# Mutating a nanobody against a cytosine methyltransferase

The target is a cytosine methyltransferase from Candidatus Falkowbacteria.

Target sequence: MAQPDEVIKNMTKIYNIQKMRERRKQLRKESTVAEQVMWQAIRNSKLSYKFRRQYSIGPYVTDFCCPELKLIVELDGAYHDYDEQVIYDKEREYYLREFGFDILHIKNEEVRYNYIEVAEKIKEACLRKELQN

Starting nanobody, numbered sequentially like the target: EVQLVESGGGLVQPGGSLRLSCAASGFTISDYAVAWFRQAPGKEREFVAESFRDGSTNYGASVVGRFTMSRDDSKNTVYLQMNSLRAEDTAVYYCAAWRFVSGGTFRKYWGQGTLVTVSS

Predicted starting complex, target first:
């Protein structure tokens, strides 16, 4: 028969799992809004470079990509999952970079609060890629 | 006269550290985005790190977690701190600076390079 301490530990574990689910739901919602804001700022060559949304490179889908410059822009959530997500992210990053892509990571809150500066930063990265050529 | 001058290169053992400097003269570095590139003999030029005008940074995959870029605008200089150096980091390191100017073009400057050799 389970002891009171074991019951309390199980309920605390369940609460922490539920709290993480709600946090993940909120982070996905914020990521979607940031993606839409960013896309409105860069679509139709507004930065003088053609970006594509949800662009596939091998088995991976990227948030935004300028294929001509081999530049990827990723909108990252404010919180980082450590275990299984870290391994997946490292393999994905290695794969993309082995194909010659540079990745610029932008946090969602930067887009929400400073999207004009983020657009300028993306344009600066595009110009750096042109210097490389 | 306008110049970017790299310094701080040299010979270092694997696992060692070096700090590269990129000093600007004839223009104000704080108005520019700045990047480090490197080129090993027979290889294409590789992006290493960049510092945007807002002070944020971005790194190439081969150096992330090991190299750190910083600015000292009062000295008109940008730095690259290179830690945990490996043989594959051996290259000539160049800094470059760029910005938009009126008329829709951009101004760019390159340094002459500084050699880093990582060898046992």
């Amino acid at each position: 028969m389970a002891q009171p301490d074991e019951v309390i530990k199980n309920m605390t574990k369940i609460y922490n799992i539920q709290k993480m689910r709600e946090r993940r739901k909120q982070l996905r919602k914020e990521s979607t809004v940031a993606e839409q804001v960013m896309w409105q700022a860069i679509r139709n060559s507004k930065l003088s470079y053609k970006f594509r949304r949800q662009y596939s490179i091998g088995p991976y889908v990227t948030d935004f990509c300028c294929p001509e410059l081999k530049l990827i822009v990723e909108l990252d959530g404010a919180y980082h999952d450590y275990d299984e997500q870290v391994i997946y992210d490292k393999e994905r990053e290695y794969y993309l970079r082995e194909f010659g892509f540079d990745i610029l990571h932008i946090k969602n809150e930067e887009v929400r609060y400073n999207y004009i500066e983020v657009a300028e930063k993306i344009k600066e990265a595009c110009l750096r890629k042109e210097l490389q050529n | 006269e306008v110049q970017l001058v790299e310094s701080g290169g040299g010979l270092v053992q694997p696992g060692g550290s070096l700090r590269l400097s990129c000093a600007a003269s004839g223009f104000t570095i704080s108005d520019y985005a700045v990047a480090w590139f490197r080129q090993a003999p027979g290889k294409e030029r590789e992006f290493v790190a960049e510092s945007f005008r807002d002070g944020s940074t971005n790194y190439g995959a081969s150096v992330v977690g090991r190299f750190t870029m910083s600015r000292d605008d009062s000295k008109n200089t940008v730095y690259l701190q290179m830690n945990s150096l490996r043989a594959e980091d051996t290259a000539v390191y160049y800094c470059a600076a760029w910005r938009f100017v009126s008329g829709g073009t951009f101004r760019k400057y390159w340094g002459q390079g500084t050699l880093v050799t990582v060898s046992s």

However plausible they look, all structures and binding effects here are computed predictions, not measurements.

## The CDR loops and the target's charged helix

Round 1 mutates the binder's Glu50 to Met and Ser56 to Gly, both in CDR2. Glu50 forms a salt bridge with target Arg128, and Ser56 hydrogen-bonds to target Lys121. The predicted effect is to reduce binding sharply relative to the starting sequence, which remains the working design. No reliable bound structure emerges, perhaps because neither replacement can supply the old polar interaction.

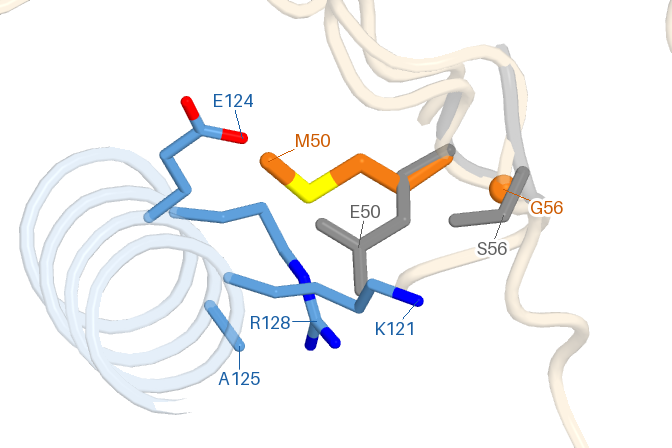
Glu50 to Met and Ser56 to Gly overlaid on the earlier pose, with old side chains gray, new ones orange, and target Lys121, Glu124, Ala125 and Arg128 blue. Throughout, dashed lines are the polar contacts of just the one model drawn; some don't hold up in repeat predictions, and the text doesn't count them.

Round 2 changes Phe106 to Arg in CDR3, where the ring rests on target Leu127. With this mutation, the nanobody is expected to bind about equally well, so Phe106 stays. Arginine keeps the Leu127 contact, hydrogen-bonds to target Tyr49 and pairs with target Glu130, but these additions bring no evident gain.

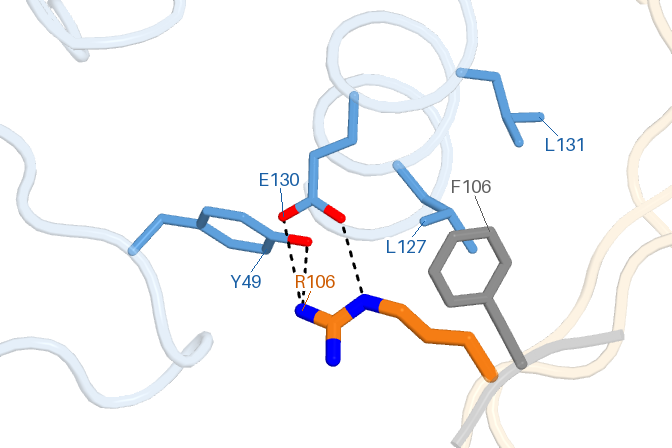
Phe106 to Arg beside target Tyr49, Leu127, Glu130 and Leu131.

Round 3 combines Arg53 to Asp in CDR2 with Ala96 to Ile in CDR3. Arg53 forms salt bridges with target Glu120 and Glu124, while Ala96 grazes target Leu131. The pair appears highly detrimental to predicted binding. The nanobody cannot be placed with confidence. Aspartate may repel the glutamates, or isoleucine may crowd its surroundings.

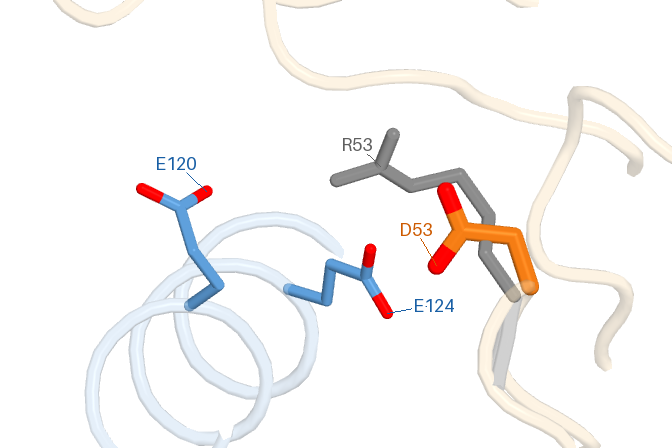
Arg53 to Asp overlaid on the earlier pose, near target Glu120 and Glu124.

Round 4 makes Ala35 to Tyr in CDR1 and Phe52 to Tyr in CDR2. Ala35 just reaches target Arg128, and Phe52 nestles among target Leu104, Lys121, Glu124 and Ala125. What this variant does to modelled binding is weaken it greatly. There is no dependable complex to inspect, but either a new ring at 35 or a hydroxyl at 52 could be hard to accommodate.

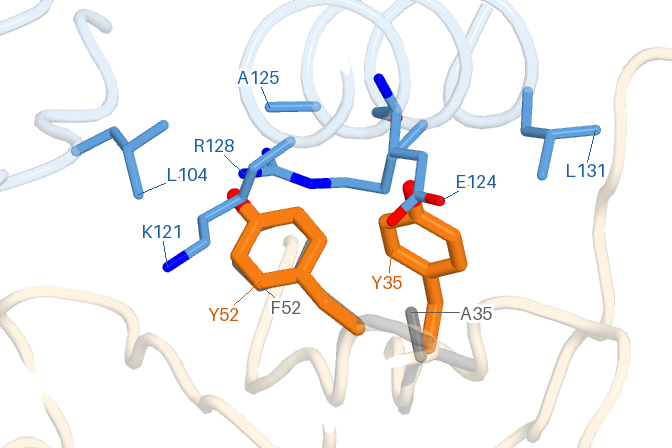
Phe52 to Tyr and Ala35 to Tyr overlaid on the earlier pose, near target Leu104, Lys121, Glu124 and Arg128.

Round 5 changes Ala33 to His in CDR1, where alanine touches target Glu124. If this mutation is made, binding is predicted to stay about the same, and it is not kept. Histidine still meets Glu124. Gains and losses elsewhere may cancel: binder Arg53 picks up a salt bridge to target Glu117, for example, while binder Phe52 loses touch with Glu124.

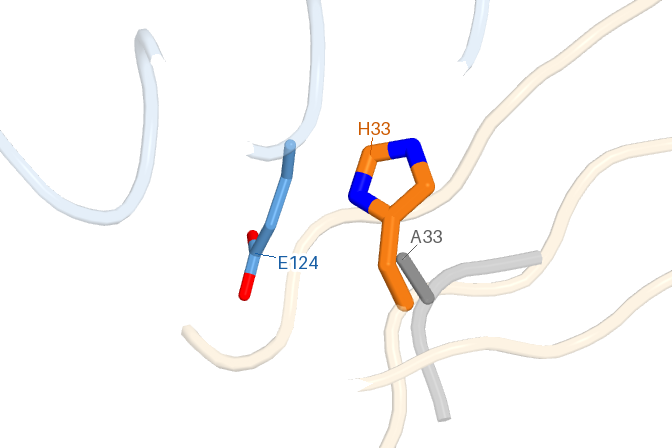
Ala33 to His next to target Glu124.

Round 6 pairs Asp54 to Trp with Ser56 to Gly. Both CDR2 residues engage target Lys121, through a salt bridge and a hydrogen bond respectively. The combination appears detrimental to computed binding. Trp54 lies against target Glu120 and Glu124, and Gly56 makes no lasting contact. The new packing probably fails to replace the polar bonds to the lysine.

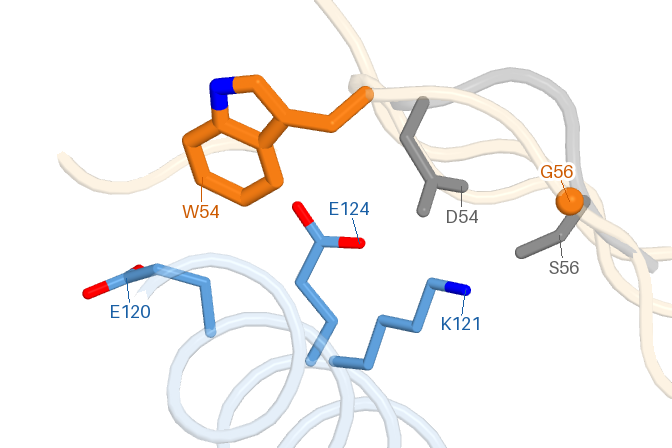
Asp54 to Trp and Ser56 to Gly with target Glu120, Lys121 and Glu124.

Round 7 mutates Phe52 to Asp and, in CDR3, Phe100 to Pro. The first ring sits in the target patch around Leu104 and Ala125, and the second leans on target Lys123. The expected effect is a steep drop in binding. The bound arrangement becomes uncertain. Burying a charge at 52 could be costly, as could distorting CDR3 with proline.

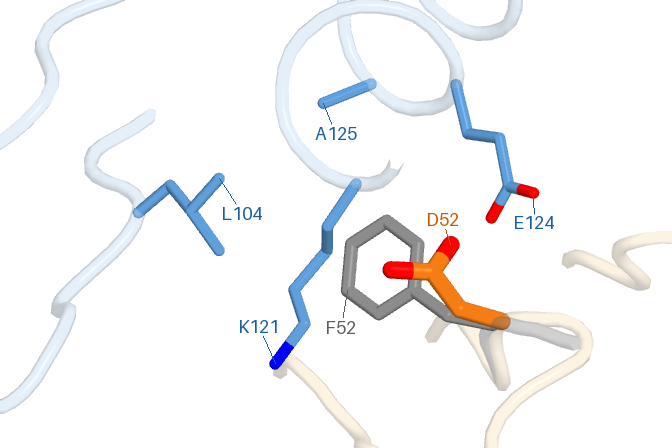
Phe52 to Asp overlaid on the earlier pose, among target Leu104, Lys121, Glu124 and Ala125.

Round 8 makes Ser56 to Leu and Phe106 to Tyr, replacing a hydrogen-bond partner of target Lys121 and a ring on target Leu127. With both mutations, the nanobody is predicted to bind far worse. No trustworthy pose results. Leucine lacks serine's hydroxyl, which may matter, but its effect cannot be separated from tyrosine's.

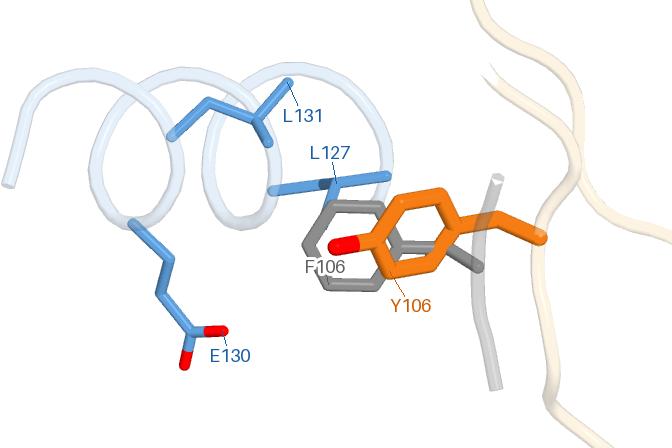
Phe106 to Tyr near target Leu127, Glu130 and Leu131.

## The target surface from Leu104 to Leu131

Round 9 combines Asp31 to Glu in CDR1 with Trp98 to Tyr in CDR3. Asp31 has no stable target contact. Trp98 covers target Leu127, Arg128 and Leu131 and hydrogen-bonds to the backbone of target Glu124. The pair appears strongly beneficial to predicted binding, and both mutations enter the working design.

Glu31 also stays clear of the target. Tyr98 keeps the old packing and trades the hydrogen bond for packing against Glu124. A smaller ring may sit better on this helix, although neither mutation is tested alone.

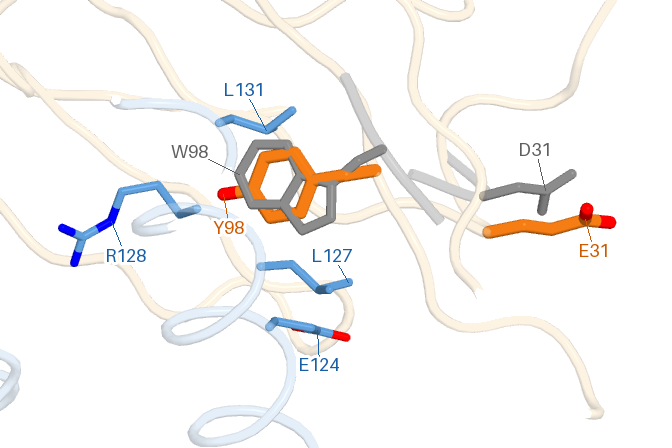
Trp98 to Tyr and Asp31 to Glu with target Glu124, Leu127, Arg128 and Leu131.

Round 10 tries Ala35 to Val with Phe52 to Tyr. The alanine brushes target Arg128, and the phenylalanine lies between target Leu104 and the helix. Relative to the new working design, the computed effect is to reduce binding severely. The variant finds no convincing placement. It shares Tyr52 with round 4, but both variants also enlarge residue 35, so either site could be responsible.

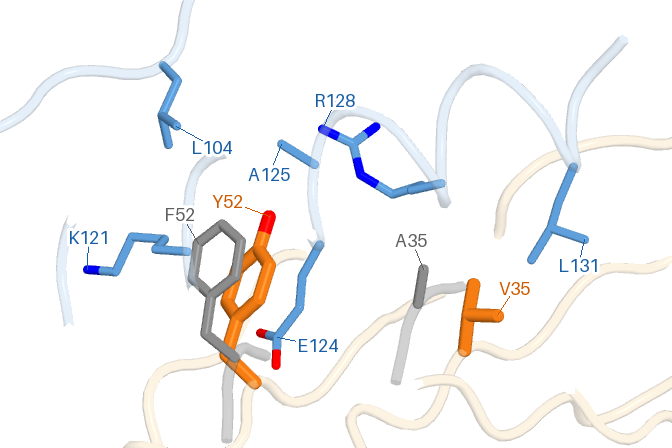
Phe52 to Tyr and Ala35 to Val near target Leu104, Lys121, Glu124 and Arg128.

Round 11 repeats Phe106 to Arg, again replacing the ring on target Leu127. If it is made now, the nanobody is expected to bind better, and Arg106 joins the working design. As in round 2, arginine retains Leu127 and bonds to target Tyr49 and Glu130, but now binder Phe100 also settles against Tyr49. Arginine's hydrocarbon stem and charged tip seem to suit a leucine flanked by polar groups, with a benefit that depends on the surrounding binder sequence.

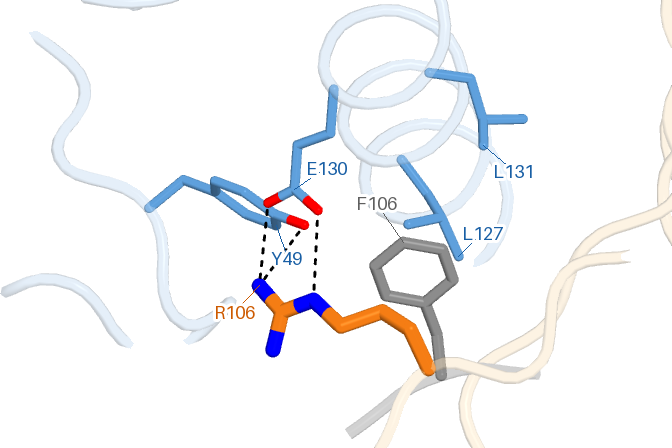
Phe106 to Arg with target Tyr49, Leu127, Glu130 and Leu131.

Round 12 changes only Phe52 to Val, removing the ring that contacts target Leu104, Lys121, Glu124 and Ala125. This appears very detrimental to modelled binding. Valine merely skims Glu124, and losses elsewhere include the hydrogen bond from binder Ser56 to Lys121. Being hydrophobic is apparently not enough, and the site probably needs the reach of a flat ring.

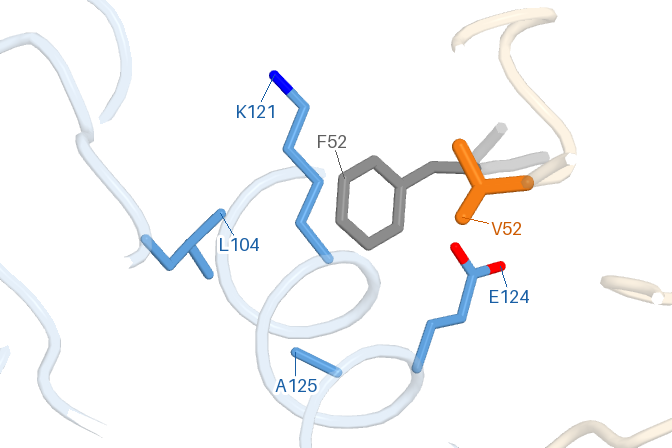
Phe52 to Val among target Leu104, Lys121, Glu124 and Ala125.

## The edge of CDR2 and the end of the helix

Round 13 mutates Tyr59 to Pro in CDR2, where tyrosine makes glancing contact with target Arg97. What this does to predicted binding is essentially nothing, and Tyr59 stays. Proline has no persistent target contact, suggesting that the original one contributes little.

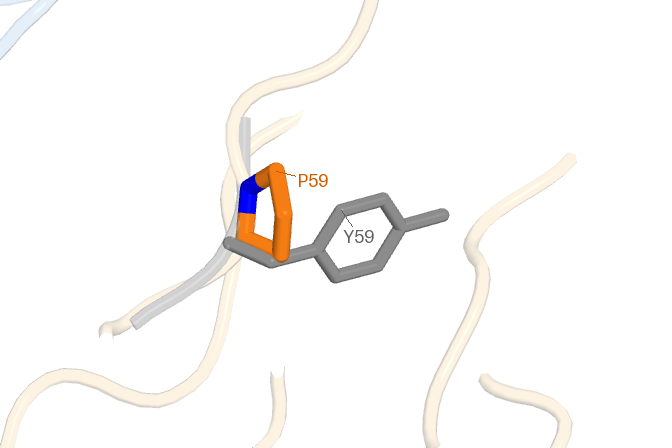
Tyr59 to Pro, with no target residue close enough to be drawn.

Round 14 pairs Ala35 to Asp with Lys108 to Phe in CDR3. Ala35 lightly touches target Arg128, and Lys108 lies along target Leu131. With these mutations, the nanobody is expected to bind much worse. Its position on the target is unresolved. Although aspartate could in principle pair with the arginine, a charge may be unwelcome at 35, or a rigid ring may fit poorly at 108.

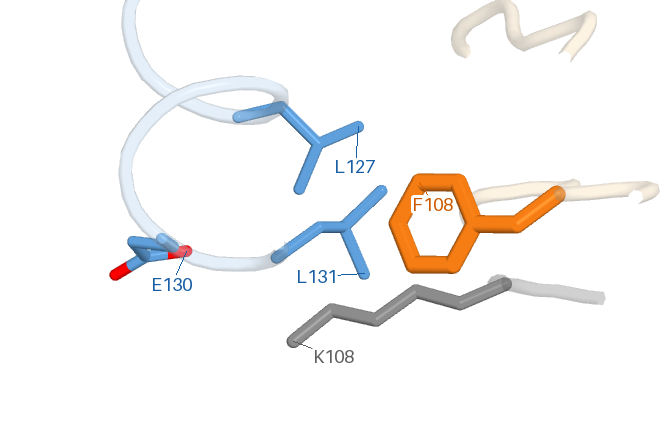
Lys108 to Phe near target Leu127, Glu130 and Leu131.

Round 15 makes Tyr98 to Trp and Arg106 to Met. Tyr98 spans target Glu124, Leu127, Arg128 and Leu131, while Arg106 engages target Tyr49, Leu127 and Glu130. The pair appears heavily detrimental to computed binding and is not kept.

Trp98 regains its hydrogen bond to the target backbone. Met106 touches Leu127 and Leu131 but lacks arginine's polar bonds, and binder Phe100 parts from Tyr49. This agrees with rounds 9 and 11 without showing which mutation costs more.

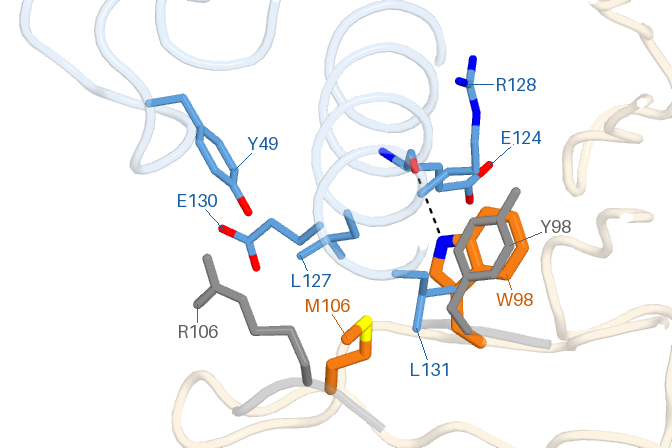
Tyr98 to Trp and Arg106 to Met with target Tyr49, Glu124, Leu127, Arg128, Glu130 and Leu131.

## What the target wants from a binder

The best design comes from round 11 and carries Asp31 to Glu, Trp98 to Tyr and Phe106 to Arg. It is predicted to bind far better than the starting nanobody, with a confidently modelled interface.

Final sequence: EVQLVESGGGLVQPGGSLRLSCAASGFTISEYAVAWFRQAPGKEREFVAESFRDGSTNYGASVVGRFTMSRDDSKNTVYLQMNSLRAEDTAVYYCAAYRFVSGGTRRKYWGQGTLVTVSS

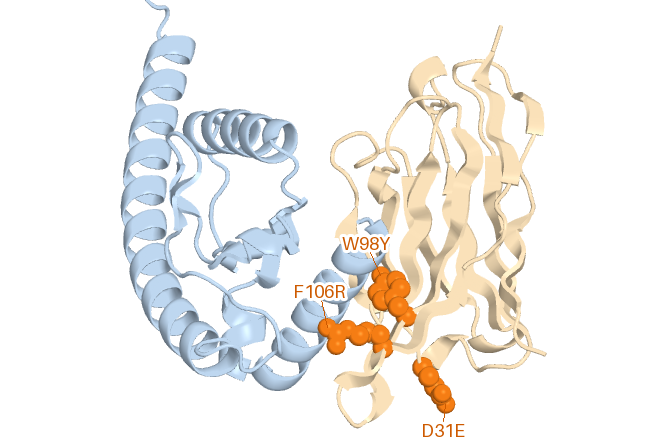
The whole final complex, with the target pale blue, the binder pale orange and the side chains that differ from the start as orange spheres.

The predictions favor aromatic packing along the target helix, bordered by complementary charges. Binder Phe52 fills the patch by target Leu104 and Ala125, where valine is a poor substitute. Tyr98, favored together with Glu31, covers the target from Glu124 to Leu131. Binder Phe100 and Lys108 extend the packing, as do framework Phe37, Phe47 and Trp110.

Among polar residues, the favored binder keeps Glu50 opposite target Arg128, Arg53 opposite target Glu120 and Glu124, and Asp54 and Ser56 beside target Lys121, though these positions are tested only in double mutants. At 106, a long, positively charged side chain reaches target Tyr49 and Glu130, and is predicted to help once Glu31 and Tyr98 are present.

The predictions argue against shrinking Phe52 and, less certainly, against making it polar, enlarging Ala35 or removing the polar partners in CDR2. Histidine at binder position 33 and proline at 59 appear tolerated but offer no predicted gain.